Side-chain swaps in a minibinder against a Chloroflexota nuclease domain protein

The target is the Phage-Barnase-EndoU-ColicinE5/D-RelE like nuclease 3 domain-containing protein from Chloroflexota.

Target sequence, possibly a single domain of the protein: MEAKPRYYVNDLANLTEPHHVLLIGSICPEWVAGIADLTADNLELVLTQPRLQYIRSKADGRIRFLDLALQAVLDPDEVHRNRHPNNAIFYKRLGPRGYLKVVVWLQREKTDRQHSIGDFYPRDAVRVERARGAMLVWRKA

Starting minibinder, 67 residues: MTVEELVKMKGEGKDVKKYMKKLSKKEIKSYIKQLEKLLPKVTIKEKDYASKENNIEDIIDFLEKLL

Modelled complex:
């Protein structure tokens, strides 16, 4: 059990200790209204050091999309629910054939008011488009 | 090889495409069916659940291209 309070760092190079977080920004409540009701005091979205380390460990090199993932959660093209509660799936178009999929955990633990990036990886546009009928909760006009 | 083993090998970064290319179309269809049943059983309690779901979906997509 980690006892240290979260400590905000100002760039990725300083995200080095398990209690460190990088503040990405605020989630727009309208984007996730179909998934969770966020309040004004529960909008912070972070990248935690343990999740960064986890993502870096992946053999497919998904870490190369990190900067795009940070942008995607602040300017998504569409947001989906999935079967897991409190998951918001942010999609950003990469080109004609693909999206970047960013998994966001909408955390609601009694001591945690921050949401966090859980994972990200590219996804074929066809799979994203096919999921819209069941999963789409918000899409940029 | 089981679909569970295939997913595990994919997650470890091992090359599973050579194995899958040797499968018959009957075997490919059977693997897709099994993988589609496995996907909803992935639980959010697993710390790597999103990556596991991704690996299952990638394998399904690759197998579908072989049909």

All structures and outcomes here are computational predictions, and none has been tested by experiment.

The first trial makes the swap V42Q in a binder loop and is predicted to impair binding relative to the parent sequence, meaning the best design so far. V42 hydrogen bonds to target R83 through its backbone. Glutamine could offer the same bond, yet the variant has no reliable pose, so branched valine may help shape the loop.

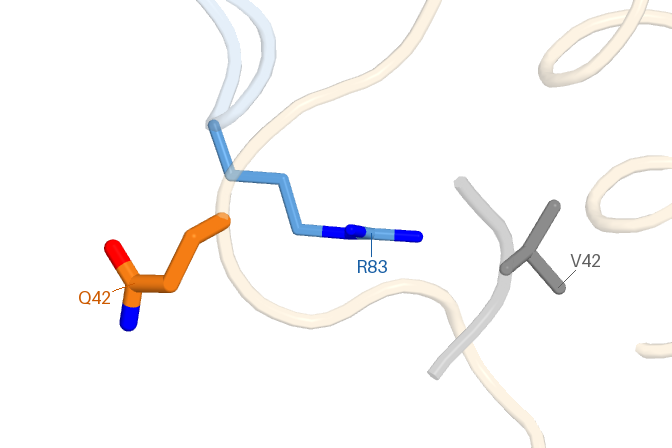
V42Q overlaid on the parent pose near target R83, with the old side chain gray, the new one orange and the target blue. Throughout, dashed lines are the polar contacts of just the one model drawn; the description keeps to bonds found in a majority of the models.

I44P, in the same loop, is predicted to diminish binding. I44 rests against target H84, whereas the proline variant cannot be placed with confidence. Proline probably gives up some of that hydrophobic contact while also restricting the backbone.

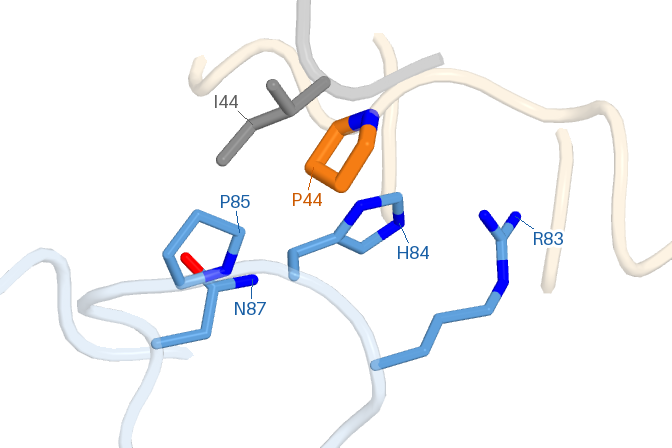
I44P overlaid on the parent pose, with target R83, H84, P85 and N87.

With the loop swap D48N, the binder is predicted to bind more weakly. D48 lies against target Y54, and with asparagine the pose becomes uncertain. The two side chains are nearly the same size, which suggests that the negative charge matters.

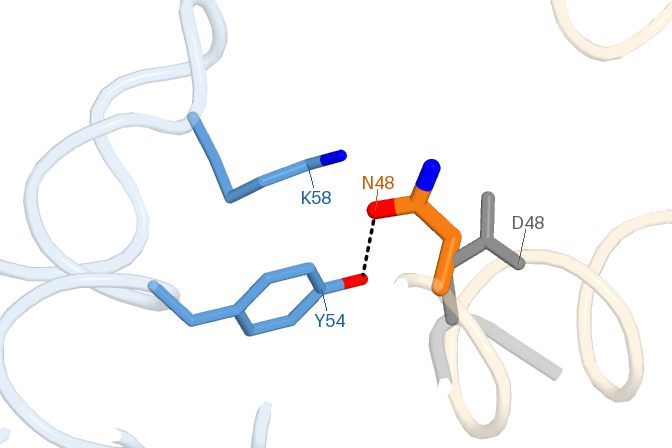
D48N beside target Y54 and K58.

A50L, early in the binder's fourth helix, is predicted to improve binding. Alanine offers a backbone hydrogen bond to target Y121, while leucine instead nestles against target V103, W105, G118 and D119. Covering this largely nonpolar patch is the likely benefit. Farther along the helix, binder E57 gains a salt bridge to target K101, and binder D61 settles against target R127. A50L joins the parent sequence.

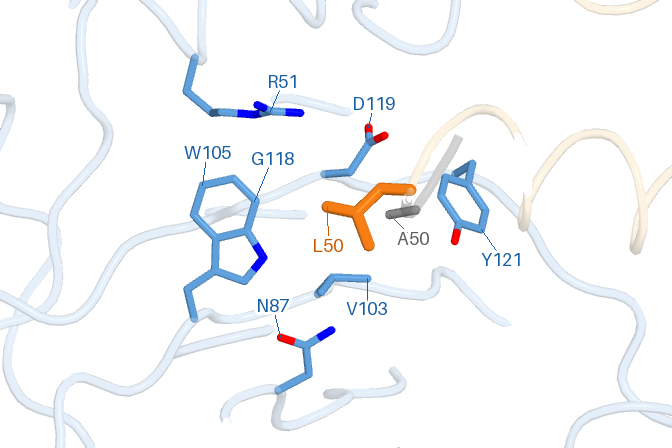
A50L among target V103, W105, G118, D119 and Y121.

The next trial, E53D in the same helix, is predicted to impair binding severely. E53 forms a salt bridge with target R83 and a hydrogen bond with target H84, but no dependable pose emerges for D53. Aspartate keeps the charge and is one carbon shorter, so reach seems to be essential.

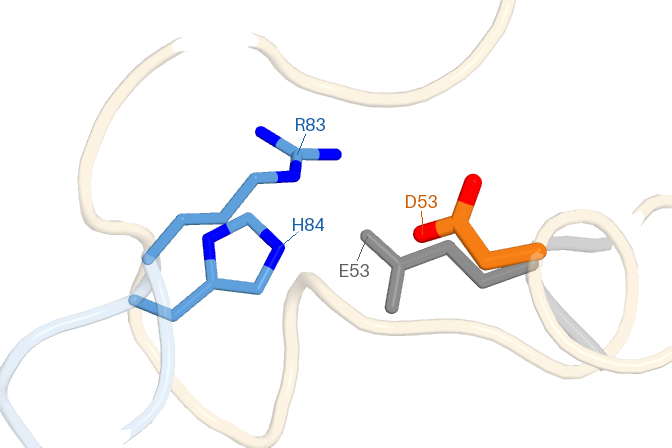
E53D overlaid on the parent pose, with target R83 and H84.

One turn later, E57G is predicted to be very harmful. E57 pairs with the positive charges of target K101 and R123 and lies along target R123 and R127. The glycine variant has no clear placement, plausibly because it both removes these contacts and loosens the helix.

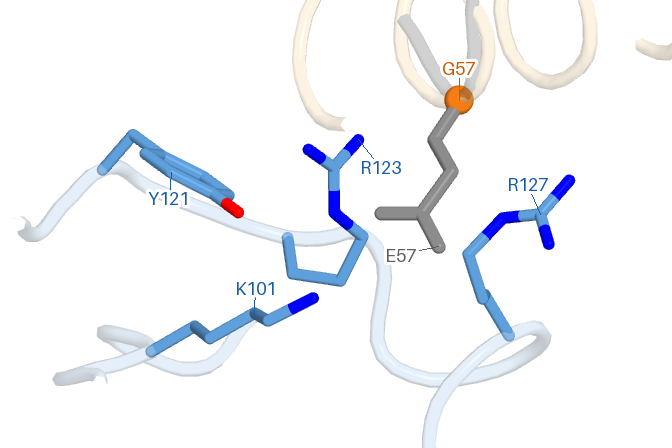
E57G overlaid on the parent pose, with target K101, Y121, R123 and R127.

The L50V variant is predicted to bind far more weakly. Leucine's fit against target V103, W105, G118 and D119 gives way to an uncertain pose. Valine is also hydrophobic, but it is shorter and branches next to the backbone, so it may fill the patch poorly and suit the helix less.

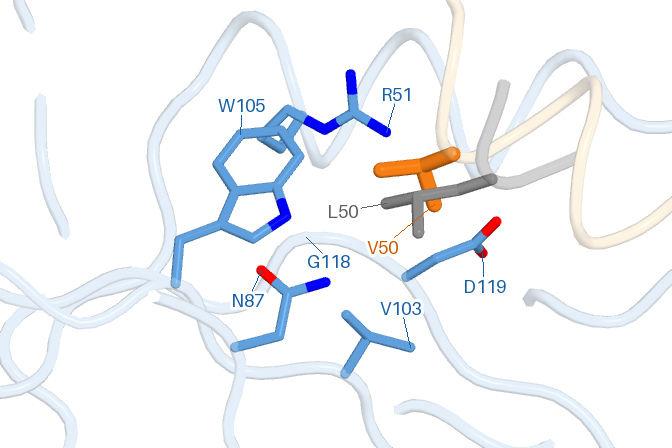
L50V among target V103, W105, G118 and D119.

In the binder's third helix, L39A is predicted to diminish binding sharply. L39 meets the target through a backbone hydrogen bond to R83, which alanine could also make, yet the variant lacks a trustworthy pose. The leucine side chain may brace the binder so that its backbone lines up with that arginine.

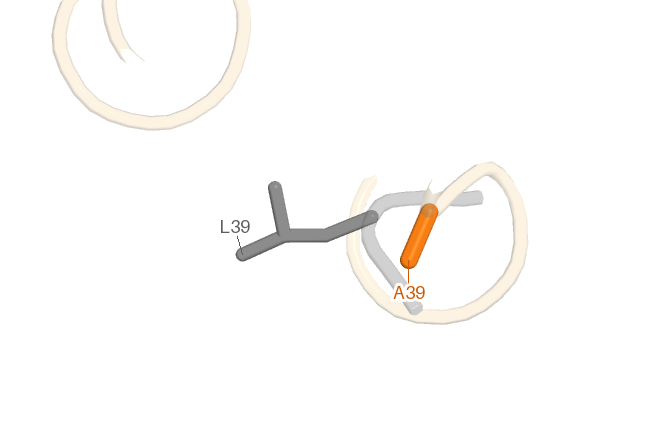
L39A overlaid on the parent pose, with no target residue near enough to draw.

The loop swap K47P is predicted to boost binding. Neither lysine nor proline keeps a consistent contact with the target in this comparison, so contacts do not explain the gain. Proline might stiffen the loop in a useful shape just ahead of the fourth helix. The parent sequence now carries K47P and A50L.

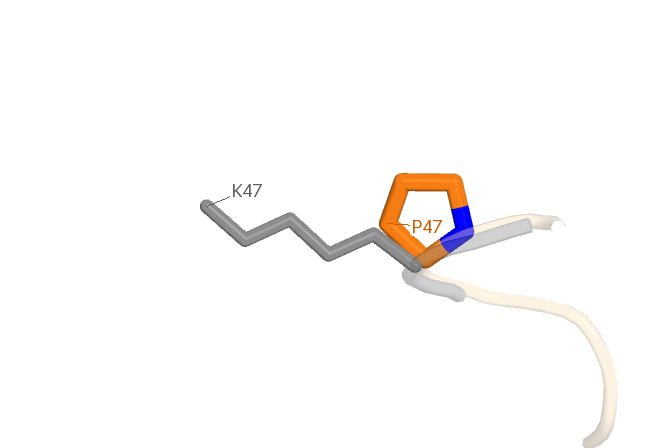
K47P, with no target residue near enough to draw.

L35F, in the third helix, is predicted to be very harmful. L35 has no lasting contact with the target, but phenylalanine leaves the binder's placement in doubt. The effect is presumably indirect, perhaps because the ring crowds the binder's own helices.

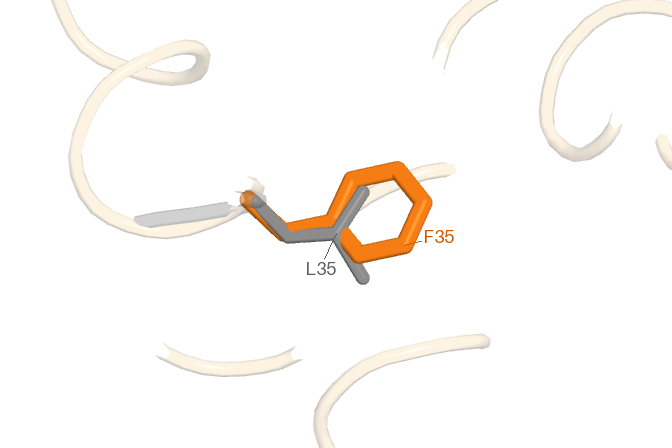
L35F overlaid on the parent pose, with no target residue in range.

Back in the fourth helix, L50F is predicted to impair binding greatly. Where leucine sits against target V103, W105, G118 and D119, phenylalanine yields no convincing complex. Its rigid ring may be too large for the space. Taken with valine, this suggests that the patch selects for fit as well as hydrophobicity.

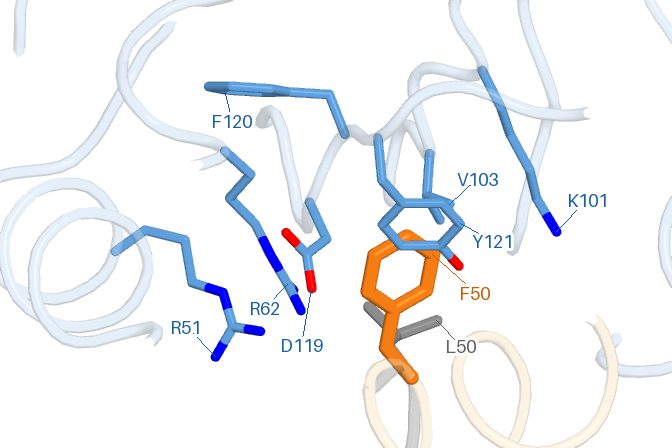
L50F overlaid on the parent pose, with target residues including R51, V103, D119 and Y121.

With I60Q, later in that helix, the design is predicted to bind more weakly. Isoleucine only grazes target R127, while glutamine hydrogen bonds to it. An added bond need not be a net gain: it competes with water, and it may not repay whatever support isoleucine gives the binder's fold.

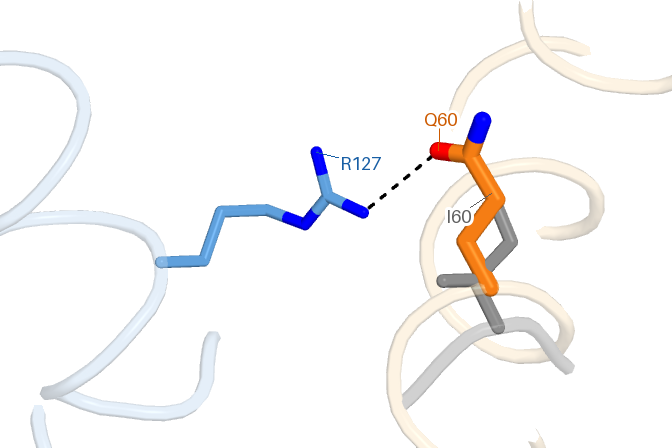
I60Q beside target R127.

The loop swap E46D gives a design that is predicted to bind much more tightly. Neither acid holds a steady contact with the target, so the contacts leave this large gain unexplained. Aspartate often stabilizes turns by bonding to nearby backbone, and it might do so next to binder P47. E46D is carried forward with K47P and A50L.

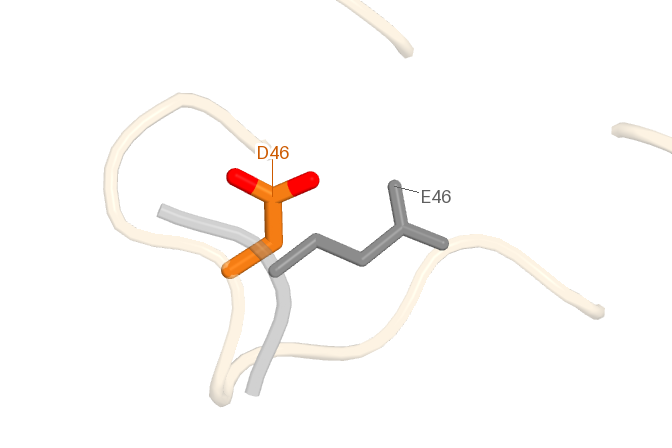
E46D, with no target residue in range.

At the neighboring loop position, P47W is predicted to diminish binding greatly. In the current parent sequence, proline lightly brushes target R51 and Y54, while the tryptophan variant has no reliable pose. Losing proline's backbone constraint could be responsible, as could the added bulk.

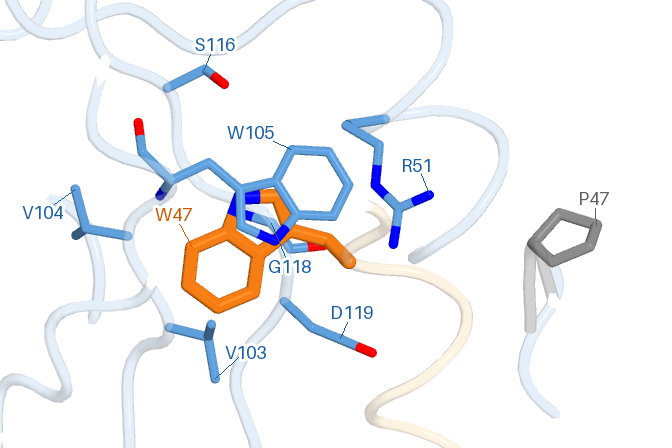
P47W overlaid on the parent pose, with target residues including R51, V103 and W105.

D58Q, in the fourth helix, is predicted to be highly harmful. Binder D58 forms a salt bridge with target R123. Neutral glutamine instead hydrogen bonds to target D60, and the pose shifts. Binder E36 gains a salt bridge to target R127, binder I44 leans on target R83, and binder E53 bonds to target N82. Meanwhile, binder D48 loses its hydrogen bond to target Y54 and its salt bridge to target K58, and binder Y49 loses its bond to target N87. The charge at binder position 58 thus appears to help align the whole interface.

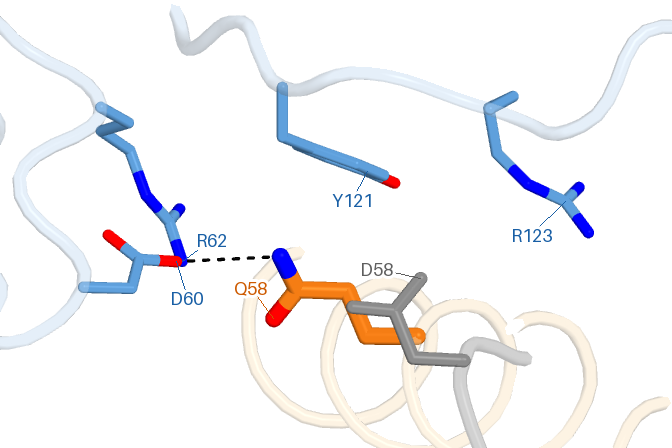
D58Q with target D60, R62, Y121 and R123.

The L50I trial is predicted to impair binding substantially. Isoleucine still touches target V103, W105, G118 and D119, and binder S51 gains a hydrogen bond to target D119. However, the backbone hydrogen bond that L50 makes to target Y121 in this parent sequence is replaced by simple packing. As with valine, branching next to the backbone may distort the fit, even though isoleucine matches leucine in size.

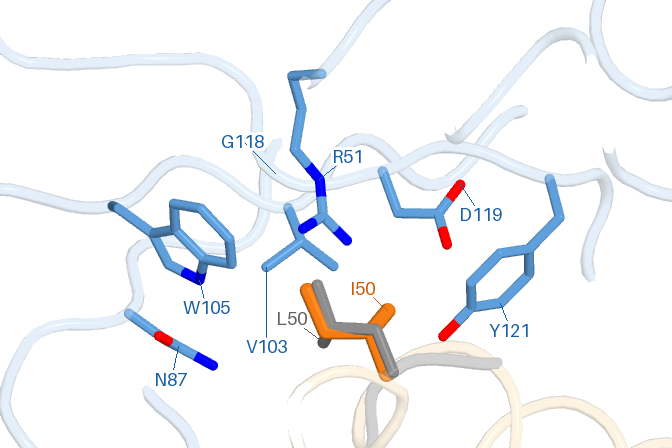
L50I among target V103, W105, G118, D119 and Y121.

With D48L in the loop, the binder is predicted to bind far more weakly. Leucine can reproduce neither aspartate's hydrogen bond to target Y54 nor its salt bridge to target K58, and the pose becomes uncertain. Together with D48N, this points to a need for the carboxylate.

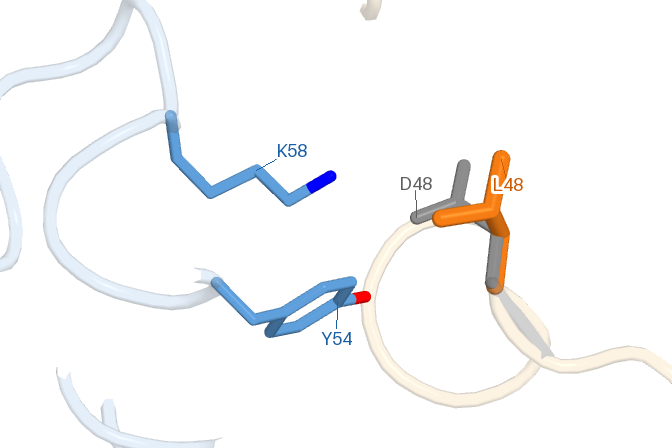
D48L overlaid on the parent pose, with target Y54 and K58.

I60W, in the fourth helix, is predicted to diminish binding steeply. Isoleucine has only a glancing contact with target R127, yet the tryptophan variant cannot be placed with confidence. Since glutamine also fares poorly, a moderately sized aliphatic side chain may best suit the binder's own packing here.

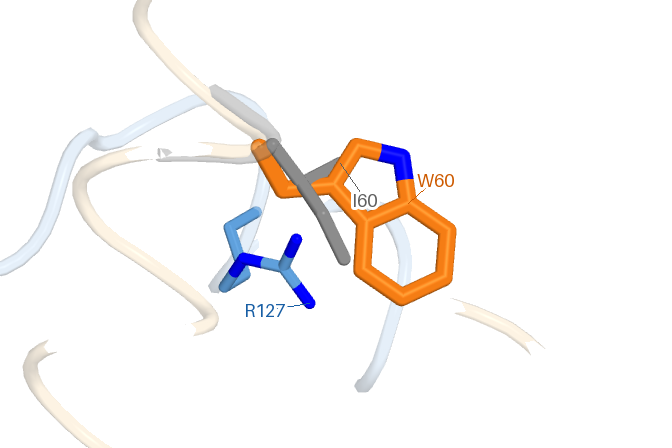
I60W overlaid on the parent pose, beside target R127.

The best design overall combines E46D, K47P and A50L. It is predicted to bind much more tightly than the starting design, and its interface is modelled with confidence.

Final sequence: MTVEELVKMKGEGKDVKKYMKKLSKKEIKSYIKQLEKLLPKVTIKDPDYLSKENNIEDIIDFLEKLL

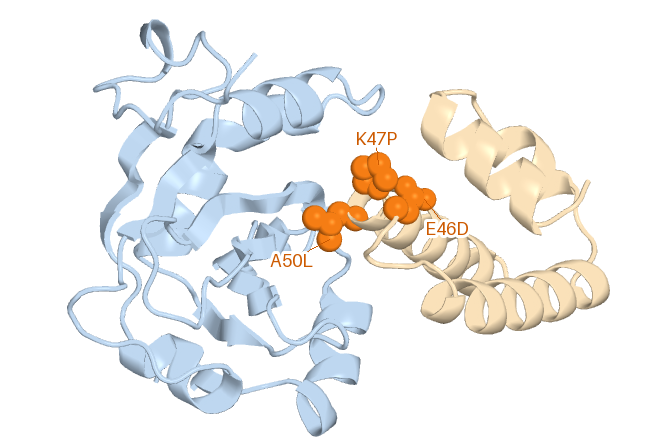
The final complex, with the target pale blue, the binder pale orange and the side chains that differ from the start as orange spheres.

The predictions favor a binder that presents one well-fitted leucine and a row of acids along a helix. Leucine at binder position 50 covers the target patch around V103 and W105, and is preferred to alanine, valine, isoleucine and phenylalanine. Binder E53 reaches target R83 and H84, while binder E57, D58 and D61 engage the basic cluster of target K101, R123 and R127. In the preceding loop, binder D48 holds target Y54 and K58, and binder I44 rests on target H84. The backbones of binder L39, P40 and V42 all bond to target R83.

Other modelled contacts are not tested by any swap. Binder Y49 meets target H84, N87 and W105, binder S51 bonds to target Y54 and R62, and binder N54 engages target Y121 and R123. Near the end of the helix, binder E64 and K65 pair with target R130 and D124, respectively.

The predictions also favor particular residues that scarcely meet the target with their side chains: aspartate and proline at binder positions 46 and 47, and the aliphatic L35, L39, V42 and I60. They argue against neutralizing the binder's acids at 48, 57 or 58, shortening the one at 53, putting proline at 44, or placing large aromatic rings at 35, 47, 50 or 60.